User: What surface does this minibinder cover on its target, a UpxY family transcription antiterminator from Ignavibacteriota?

Target: MMQKEEDRKWYPLYTRSRFEKKAYQHLLEAGFEAYLPLKKAVHQWSDRKKIVEIPLFSSYVFVKVEKSKLRDVLSVYGIVRFIFFNGQPATVRNEEIELIKCLLERGTEIDVMDGKLEVGQQVVIKSGYLKGYSGRVHSFKGKNKLIIEIEGINKTMLVTVEKGWLQ

Starting binder: DLMDMLIVKLKKLVRYLQAGDEGIKDDVSGVADQIAIVQKTNKDPDLPKFAAAYARFDKKVKAGDFTDKDRQELIDLLKSYIKIAQ

Computed backbone of the complex, before any changes:
Amino acid sequence: MMQKEEDRKWYPLYTRSRFEKKAYQHLLEAGFEAYLPLKKAVHQWSDRKKIVEIPLFSSYVFVKVEKSKLRDVLSVYGIVRFIFFNGQPATVRNEEIELIKCLLERGTEIDVMDGKLEVGQQVVIKSGYLKGYSGRVHSFKGKNKLIIEIEGINKTMLVTVEKGWLQ
Amino acid sequence: DLMDMLIVKLKKLVRYLQAGDEGIKDDVSGVADQIAIVQKTNKDPDLPKFAAAYARFDKKVKAGDFTDKDRQELIDLLKSYIKIAQ
Repeated sequence: MMQKEEDRKWYPLYTRSRFEKKAYQHLLEAGFEAYLPLKKAVHQWSDRKKIVEIPLFSSYVFVKVEKSKLRDVLSVYGIVRFIFFNGQPATVRNEEIELIKCLLERGTEIDVMDGKLEVGQQVVIKSGYLKGYSGRVHSFKGKNKLIIEIEGINKTMLVTVEKGWLQ
Repeated sequence: DLMDMLIVKLKKLVRYLQAGDEGIKDDVSGVADQIAIVQKTNKDPDLPKFAAAYARFDKKVKAGDFTDKDRQELIDLLKSYIKIAQ
């Protein structure tokens, strides 16, 4: 029987270090809907550049399942544990997952840090593909960064935004 | 439900240890995290003693001081607790 969409939620999973892609593959092979956010990075070797895809969140992968399937997910090779909040597996909102996909599809420069930031001015983005998004913006090394906190994994994305989007 | 998840992780760790899996460091640490979570709400009288014994092995793995003797002892500890908790 097909599970209703509202009963399925995104759960962050902690994986073995440097095993994110394989753990993601194992989740798919086990029949789970999963998402591994990857960003493009440039590696320089002598006179050559190579574009590689690396996990946006080291040691994390996301699975969308109903709560009754969490034990089955935990059995997948390379999955170490769920993230917990108040004694329960933490979730990430569908909107947060779709935002990450949008940012990565656009090639947006994203830096990730652990925890929260207490800086920045509250703004509403005025133009561009993030038009209407409300959040805090702060300048780091001459670049305007939109601060997006993903509470379910205790991480913050610093998303480079253009000055014209703020005005 | 939390204890059930812990037992799944313990059985999984036993299989990895028996197979000589070289990537167990994160799994060992993940079990330690789950034990701490379960201890907050579960009143199993055997859990505190198991947690204390387990912490010794977690410490050895983190320090890079985990021998073949330690591995067999950890397997035995895990199997013993799984049997009690089921």

Model: It covers a hydrophobic patch formed by the target's Leu70, Leu74 and Phe84, a strand carrying Val80 and Arg81, and loops bearing Arg16, Ser17 and Tyr77. The binder, 86 residues long, meets this surface with its first two helices and the loop between them. All structures and changes in binding here come from computational prediction, with nothing measured experimentally. Each mutant is built from and compared with the reference, meaning the best design so far.

User: What happens with binder Asp27 to Trp?

Model: The modelled interface deteriorates. Asp27, in helix 2, forms a salt bridge with the target's Arg16, and with tryptophan there the binder cannot be placed reliably. Losing the negative charge is a plausible cause, and the bulky ring may add to the problem.

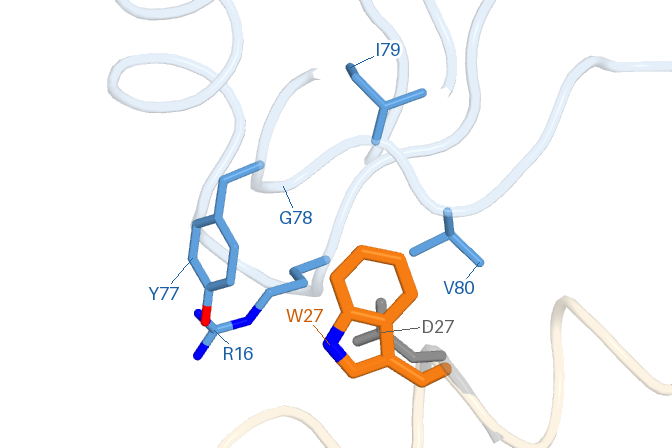
Asp27 to Trp is shown near target Arg16 and Tyr77, with the old side chain gray, the new one orange and target residues blue. Throughout, dashed lines are the polar contacts of just the one model drawn; only those that persist from model to model count as bonds in the text.

User: And Met5 to Asp, in the binder's first helix?

Model: This mutant is less likely to bind, by the model. Met5 rests against the target's Leu70 and Leu74, whereas the aspartate version has no dependable docked position. A short, charged side chain probably suits those leucines poorly, since they offer nothing to replace the water around a carboxylate.

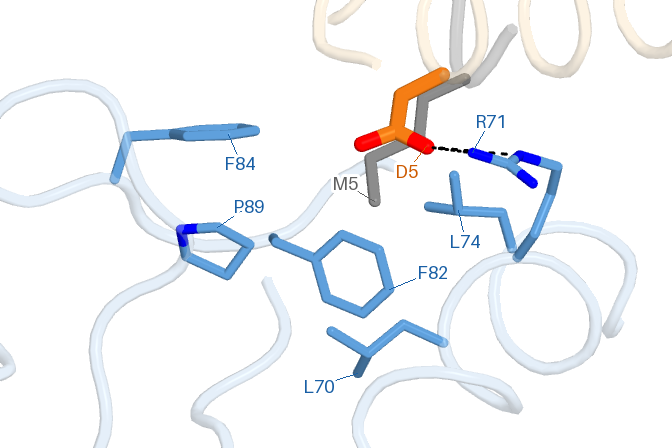
Met5 to Asp is shown with target Leu70, Leu74 and Phe82.

User: How does Gly30 to Ala fare?

Model: It gives a predicted loss. Gly30, in binder helix 2, only grazes the target's Val80 and Arg81, and the alanine mutant's placement is uncertain. The helix may pass too close to that strand to fit even a methyl group, though the contacts alone do not establish this.

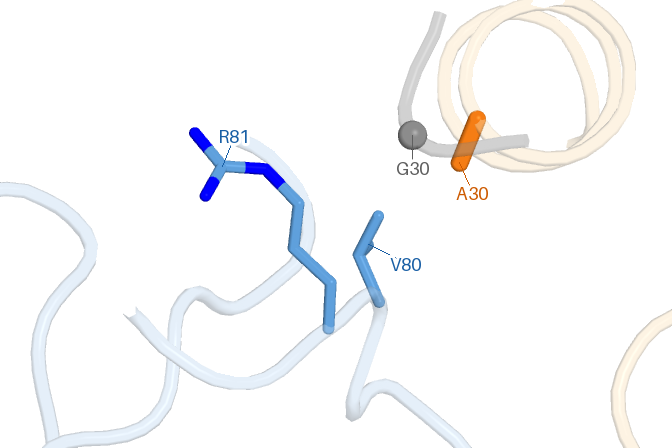
Gly30 to Ala is shown opposite target Val80 and Arg81.

User: What about Gly23 to Glu, in the binder's loop?

Model: Binding becomes less likely in the model. The backbone of Gly23 hydrogen bonds to the target's Arg16. Glutamate might seem a natural partner for arginine, but no trustworthy complex emerges. Perhaps the loop needs glycine's small size or its freedom of backbone angles.

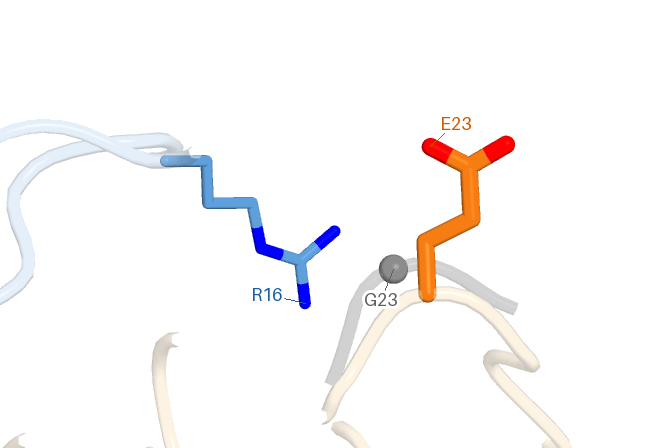
Gly23 to Glu is shown beside target Arg16.

User: What does Met5 to Phe do?

Model: The modelled interface improves, and this mutant becomes the reference. Binder Phe5 keeps methionine's contacts with the target's Leu70 and Leu74 and also reaches Arg71, Phe82 and Phe84. The broad ring appears to fill this largely nonpolar patch more completely, which also fits the loss with aspartate.

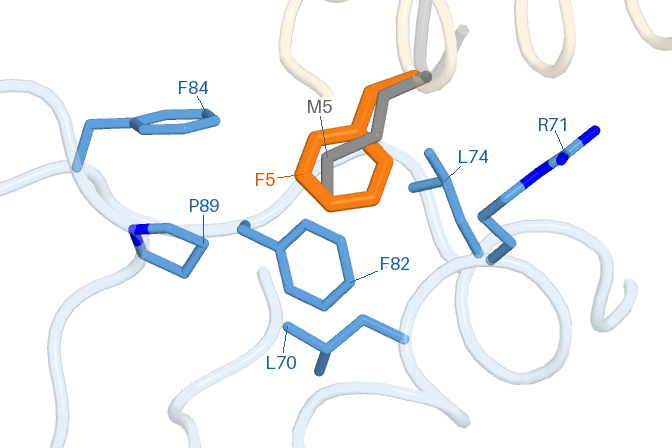
Met5 to Phe is shown among target Leu70, Arg71, Leu74, Phe82 and Phe84.

User: What comes of Asp33 to Phe together with Ile84 to Lys?

Model: A large predicted gain, so both replacements join Phe5 in the reference. In binder helix 2, position 33 trades a salt bridge with the target's Arg81 for packing against both Arg81 and Phe84, while binder Gln34 loses its contact with Phe84. The binder's own position 84, in helix 4, has no consistent contact with the target before or after. That makes the new ring the likelier cause, but this pair alone cannot separate the two.

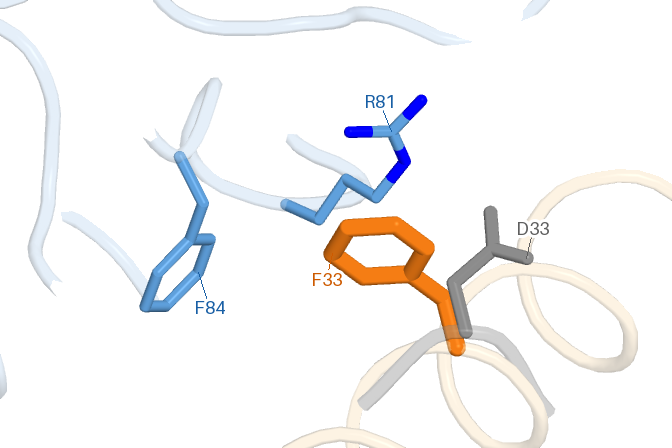
Asp33 to Phe is shown with target Arg81 and Phe84.

User: And Asp4 to Thr combined with Gly23 to Ala?

Model: The modelled interface deteriorates sharply. In binder helix 1, Thr4 leans on the target's Arg71, which Asp4 only brushes, and Ala23 retains the backbone hydrogen bond to target Arg16. These contacts do not explain the loss. Removing a negative charge near Arg71 or straining the loop could each be responsible.

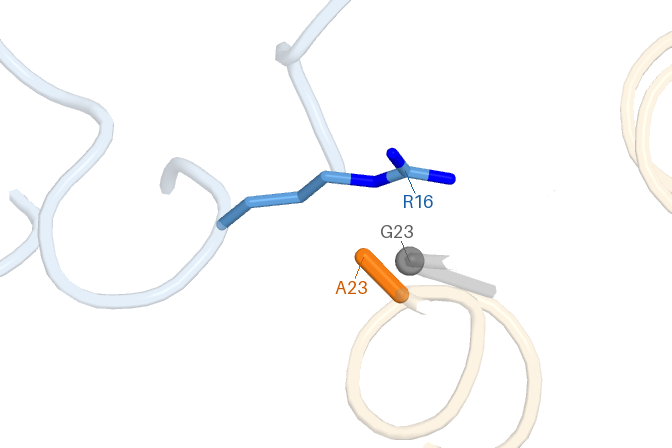
Gly23 to Ala is shown next to target Arg16.

User: How about Gly23 to Asn on its own?

Model: It is far less likely to bind, by the model. Glycine's backbone bond to the target's Arg16 gives way to a complex too uncertain to interpret. Asparagine can often adopt backbone angles typical of glycine, so lack of room may be part of the trouble, an inference that also fits glutamate and alanine.

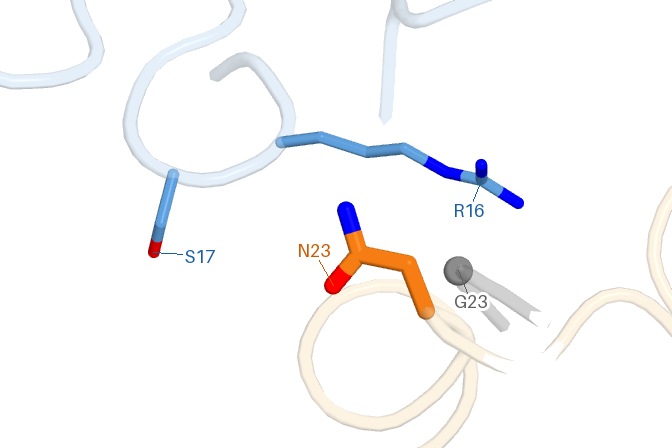
Gly23 to Asn is shown with target Arg16 and Ser17.

User: What follows from Val8 to Ala plus Phe33 to Leu?

Model: The predicted loss is large. Val8, in binder helix 1, sits against the target's Arg71 and Leu74, while alanine only skims Arg71. Leu33 still meets target Arg81 but misses Phe84, which binder Gln34 touches again. Both replacements shrink the nonpolar contact, so either or both may matter.

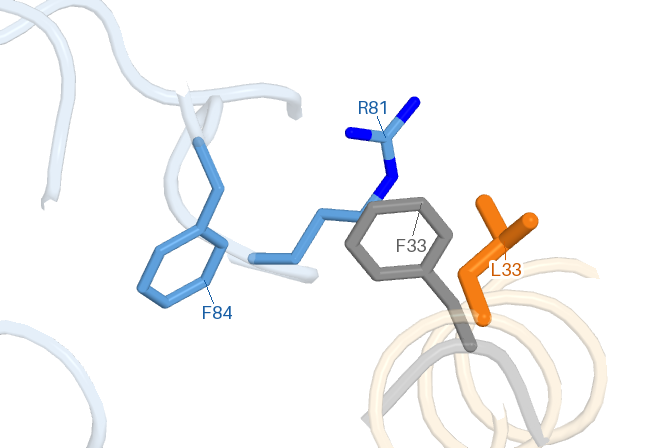
Phe33 to Leu is shown facing target Arg81 and Phe84.

User: What is the effect of Asp26 to Ile?

Model: The model makes binding much less likely. Asp26, in binder helix 2, lies against the target's Arg16 and hydrogen bonds with Ser17, including its backbone. The isoleucine mutant finds no convincing position. Its branched hydrocarbon side chain cannot accept hydrogen bonds, which presumably makes it a poor match for this polar loop.

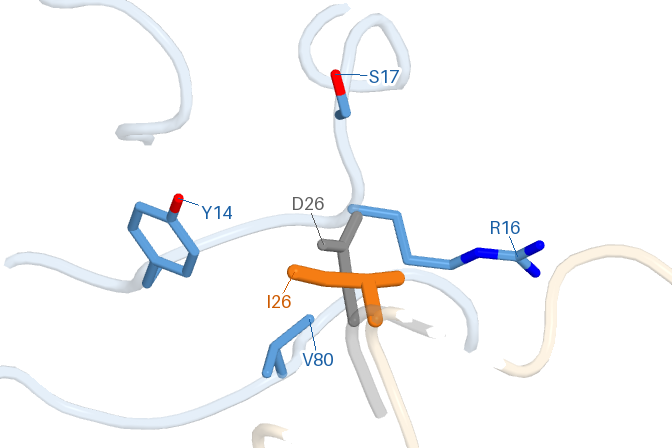
Asp26 to Ile is shown near target Tyr14, Arg16, Ser17 and Val80.

User: And Val8 to Phe?

Model: The modelled interface deteriorates markedly. Phe8 keeps valine's contacts with the target's Arg71 and Leu74 and adds Ser75, but binder Lys12 loses its own contact with Ser75. The ring may crowd that lysine, which hydrogen bonds to the target backbone nearby. Touching more of the target need not mean fitting it better.

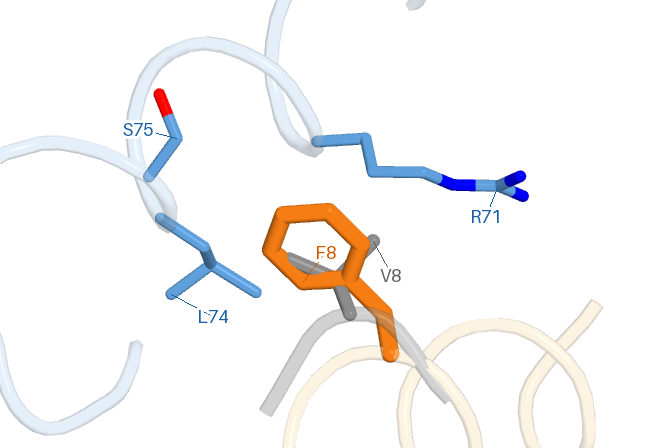
Val8 to Phe is shown with target Arg71, Leu74 and Ser75.

User: What happens with Phe33 to Asp?

Model: There is a large predicted loss. Asp33 recovers its salt bridge with the target's Arg81 but gives up the ring's packing against Arg81 and Phe84. Binder Phe5 and Gln34 pick up contacts with Phe84 without making up the difference. Because binder Lys84 stays in place, this mutant isolates position 33 and supports crediting the earlier gain to phenylalanine. An exposed salt bridge competes with water and may be worth less than covering nonpolar surface.

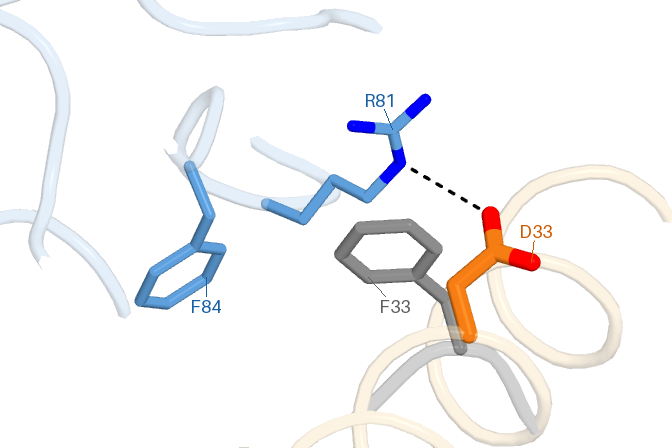
Phe33 to Asp is shown beside target Arg81 and Phe84.

User: How does Lys9 to Gln turn out?

Model: This mutant is more likely to bind, by the model, and Gln9 is carried into the reference. At this site in binder helix 1, both residues touch the target's Leu74 and hydrogen bond to the backbone of Val80, so the contacts leave the gain unexplained. Possibly a neutral amide is easier to bury than a positive charge on a surface that carries several arginines.

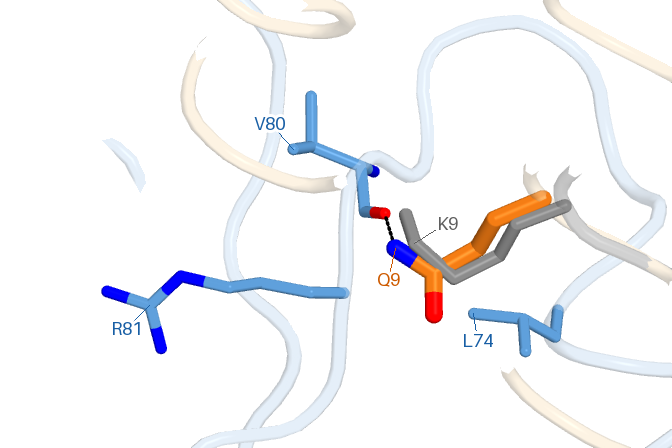
Lys9 to Gln is shown with target Leu74, Val80 and Arg81.

User: What about Tyr16 to Leu?

Model: The modelled interface is essentially unchanged, and the reference keeps Tyr16. Either side chain extends from binder helix 1 to rest on the target's Tyr77, suggesting that this contact needs neither an aromatic ring nor a hydroxyl from the binder.

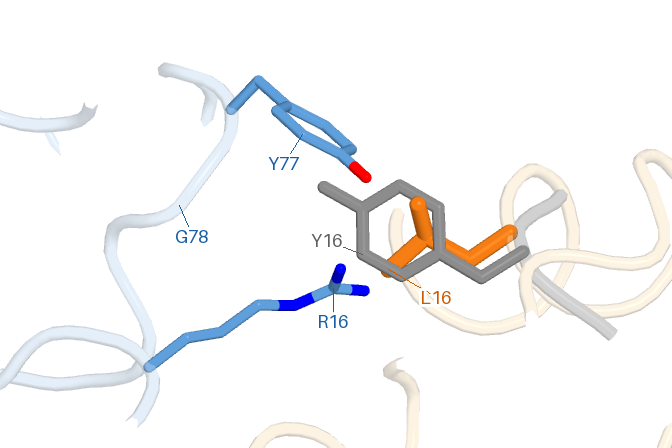
Tyr16 to Leu is shown near target Arg16, Tyr77 and Gly78.

User: What does Asp27 to Asn do?

Model: It brings a steep predicted loss. The salt bridge to the target's Arg16 disappears, and Asn27 makes no lasting contact with the target. The binder also shifts position, and its Gly23 loses the backbone bond to Arg16. Since asparagine is nearly the size of aspartate, the charge seems to be what holds this region in place.

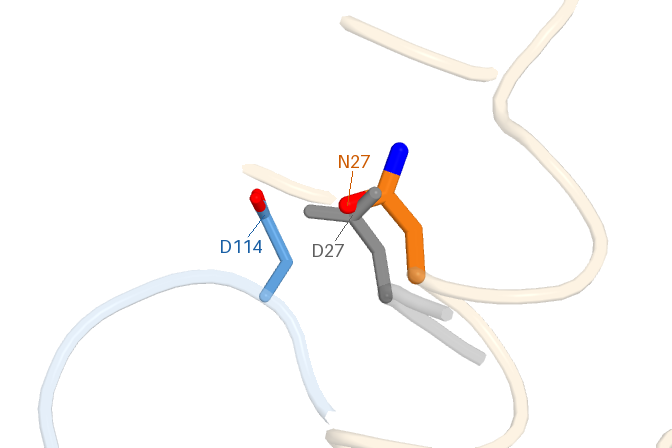
Asp27 to Asn is shown with target Asp114, the old binder superimposed on the new pose.

User: And Asp27 to His?

Model: By the model, binding is far less likely. In place of the complex with a salt bridge to target Arg16, there is no reliable arrangement. Histidine, like tryptophan and asparagine, lacks a negative charge, which is the simplest reading of all three losses.

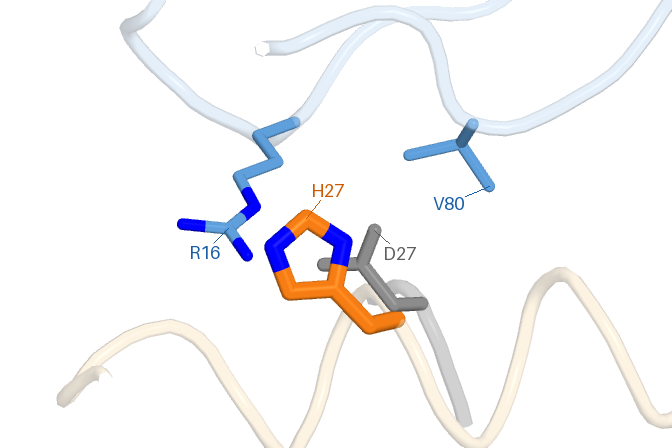
Asp27 to His is shown near target Arg16 and Val80, the mutant superimposed on the earlier design's pose.

User: Which design is best overall?

Model: The best by prediction is this sequence: DLMDFLIVQLKKLVRYLQAGDEGIKDDVSGVAFQIAIVQKTNKDPDLPKFAAAYARFDKKVKAGDFTDKDRQELIDLLKSYIKKAQ

It carries Met5 to Phe, Lys9 to Gln, Asp33 to Phe and Ile84 to Lys. Its interface is modelled with confidence, and it is predicted to be far more likely to bind than the starting design.

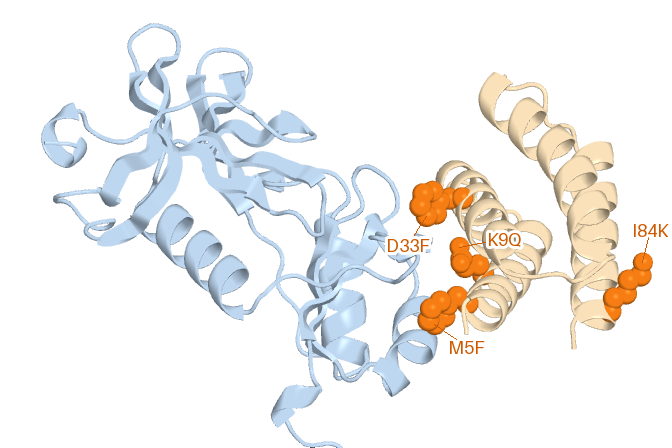
The whole final complex is shown with the target pale blue, the binder pale orange and side chains that differ from the start as orange spheres.

User: So what does this target want from a binder?

Model: The predictions favor phenylalanine at binder position 5, over the target's Leu70, Leu74 and Phe82, and at 33, against its Arg81 and Phe84. They also favor an acidic cluster around target Arg16, with Asp27 supplying a salt bridge and Asp26 bonding to the neighboring Ser17. At binder position 9, neutral glutamine is preferred to lysine for reaching the target backbone, while position 16 accepts tyrosine or leucine.

Other binder residues contribute contacts but go untested. Asp21 also pairs with target Arg16, Lys12 bonds to the target backbone at Leu74, Val76 and Ile79, and Leu2, Gln34 and Ile37 gather around target Phe84.

Where space seems tight, the predictions favor keeping the binder's Gly23, Gly30 and Val8. They argue against enlarging those residues, putting aspartate at 5 or 33, or removing the carboxylate at 26 or 27.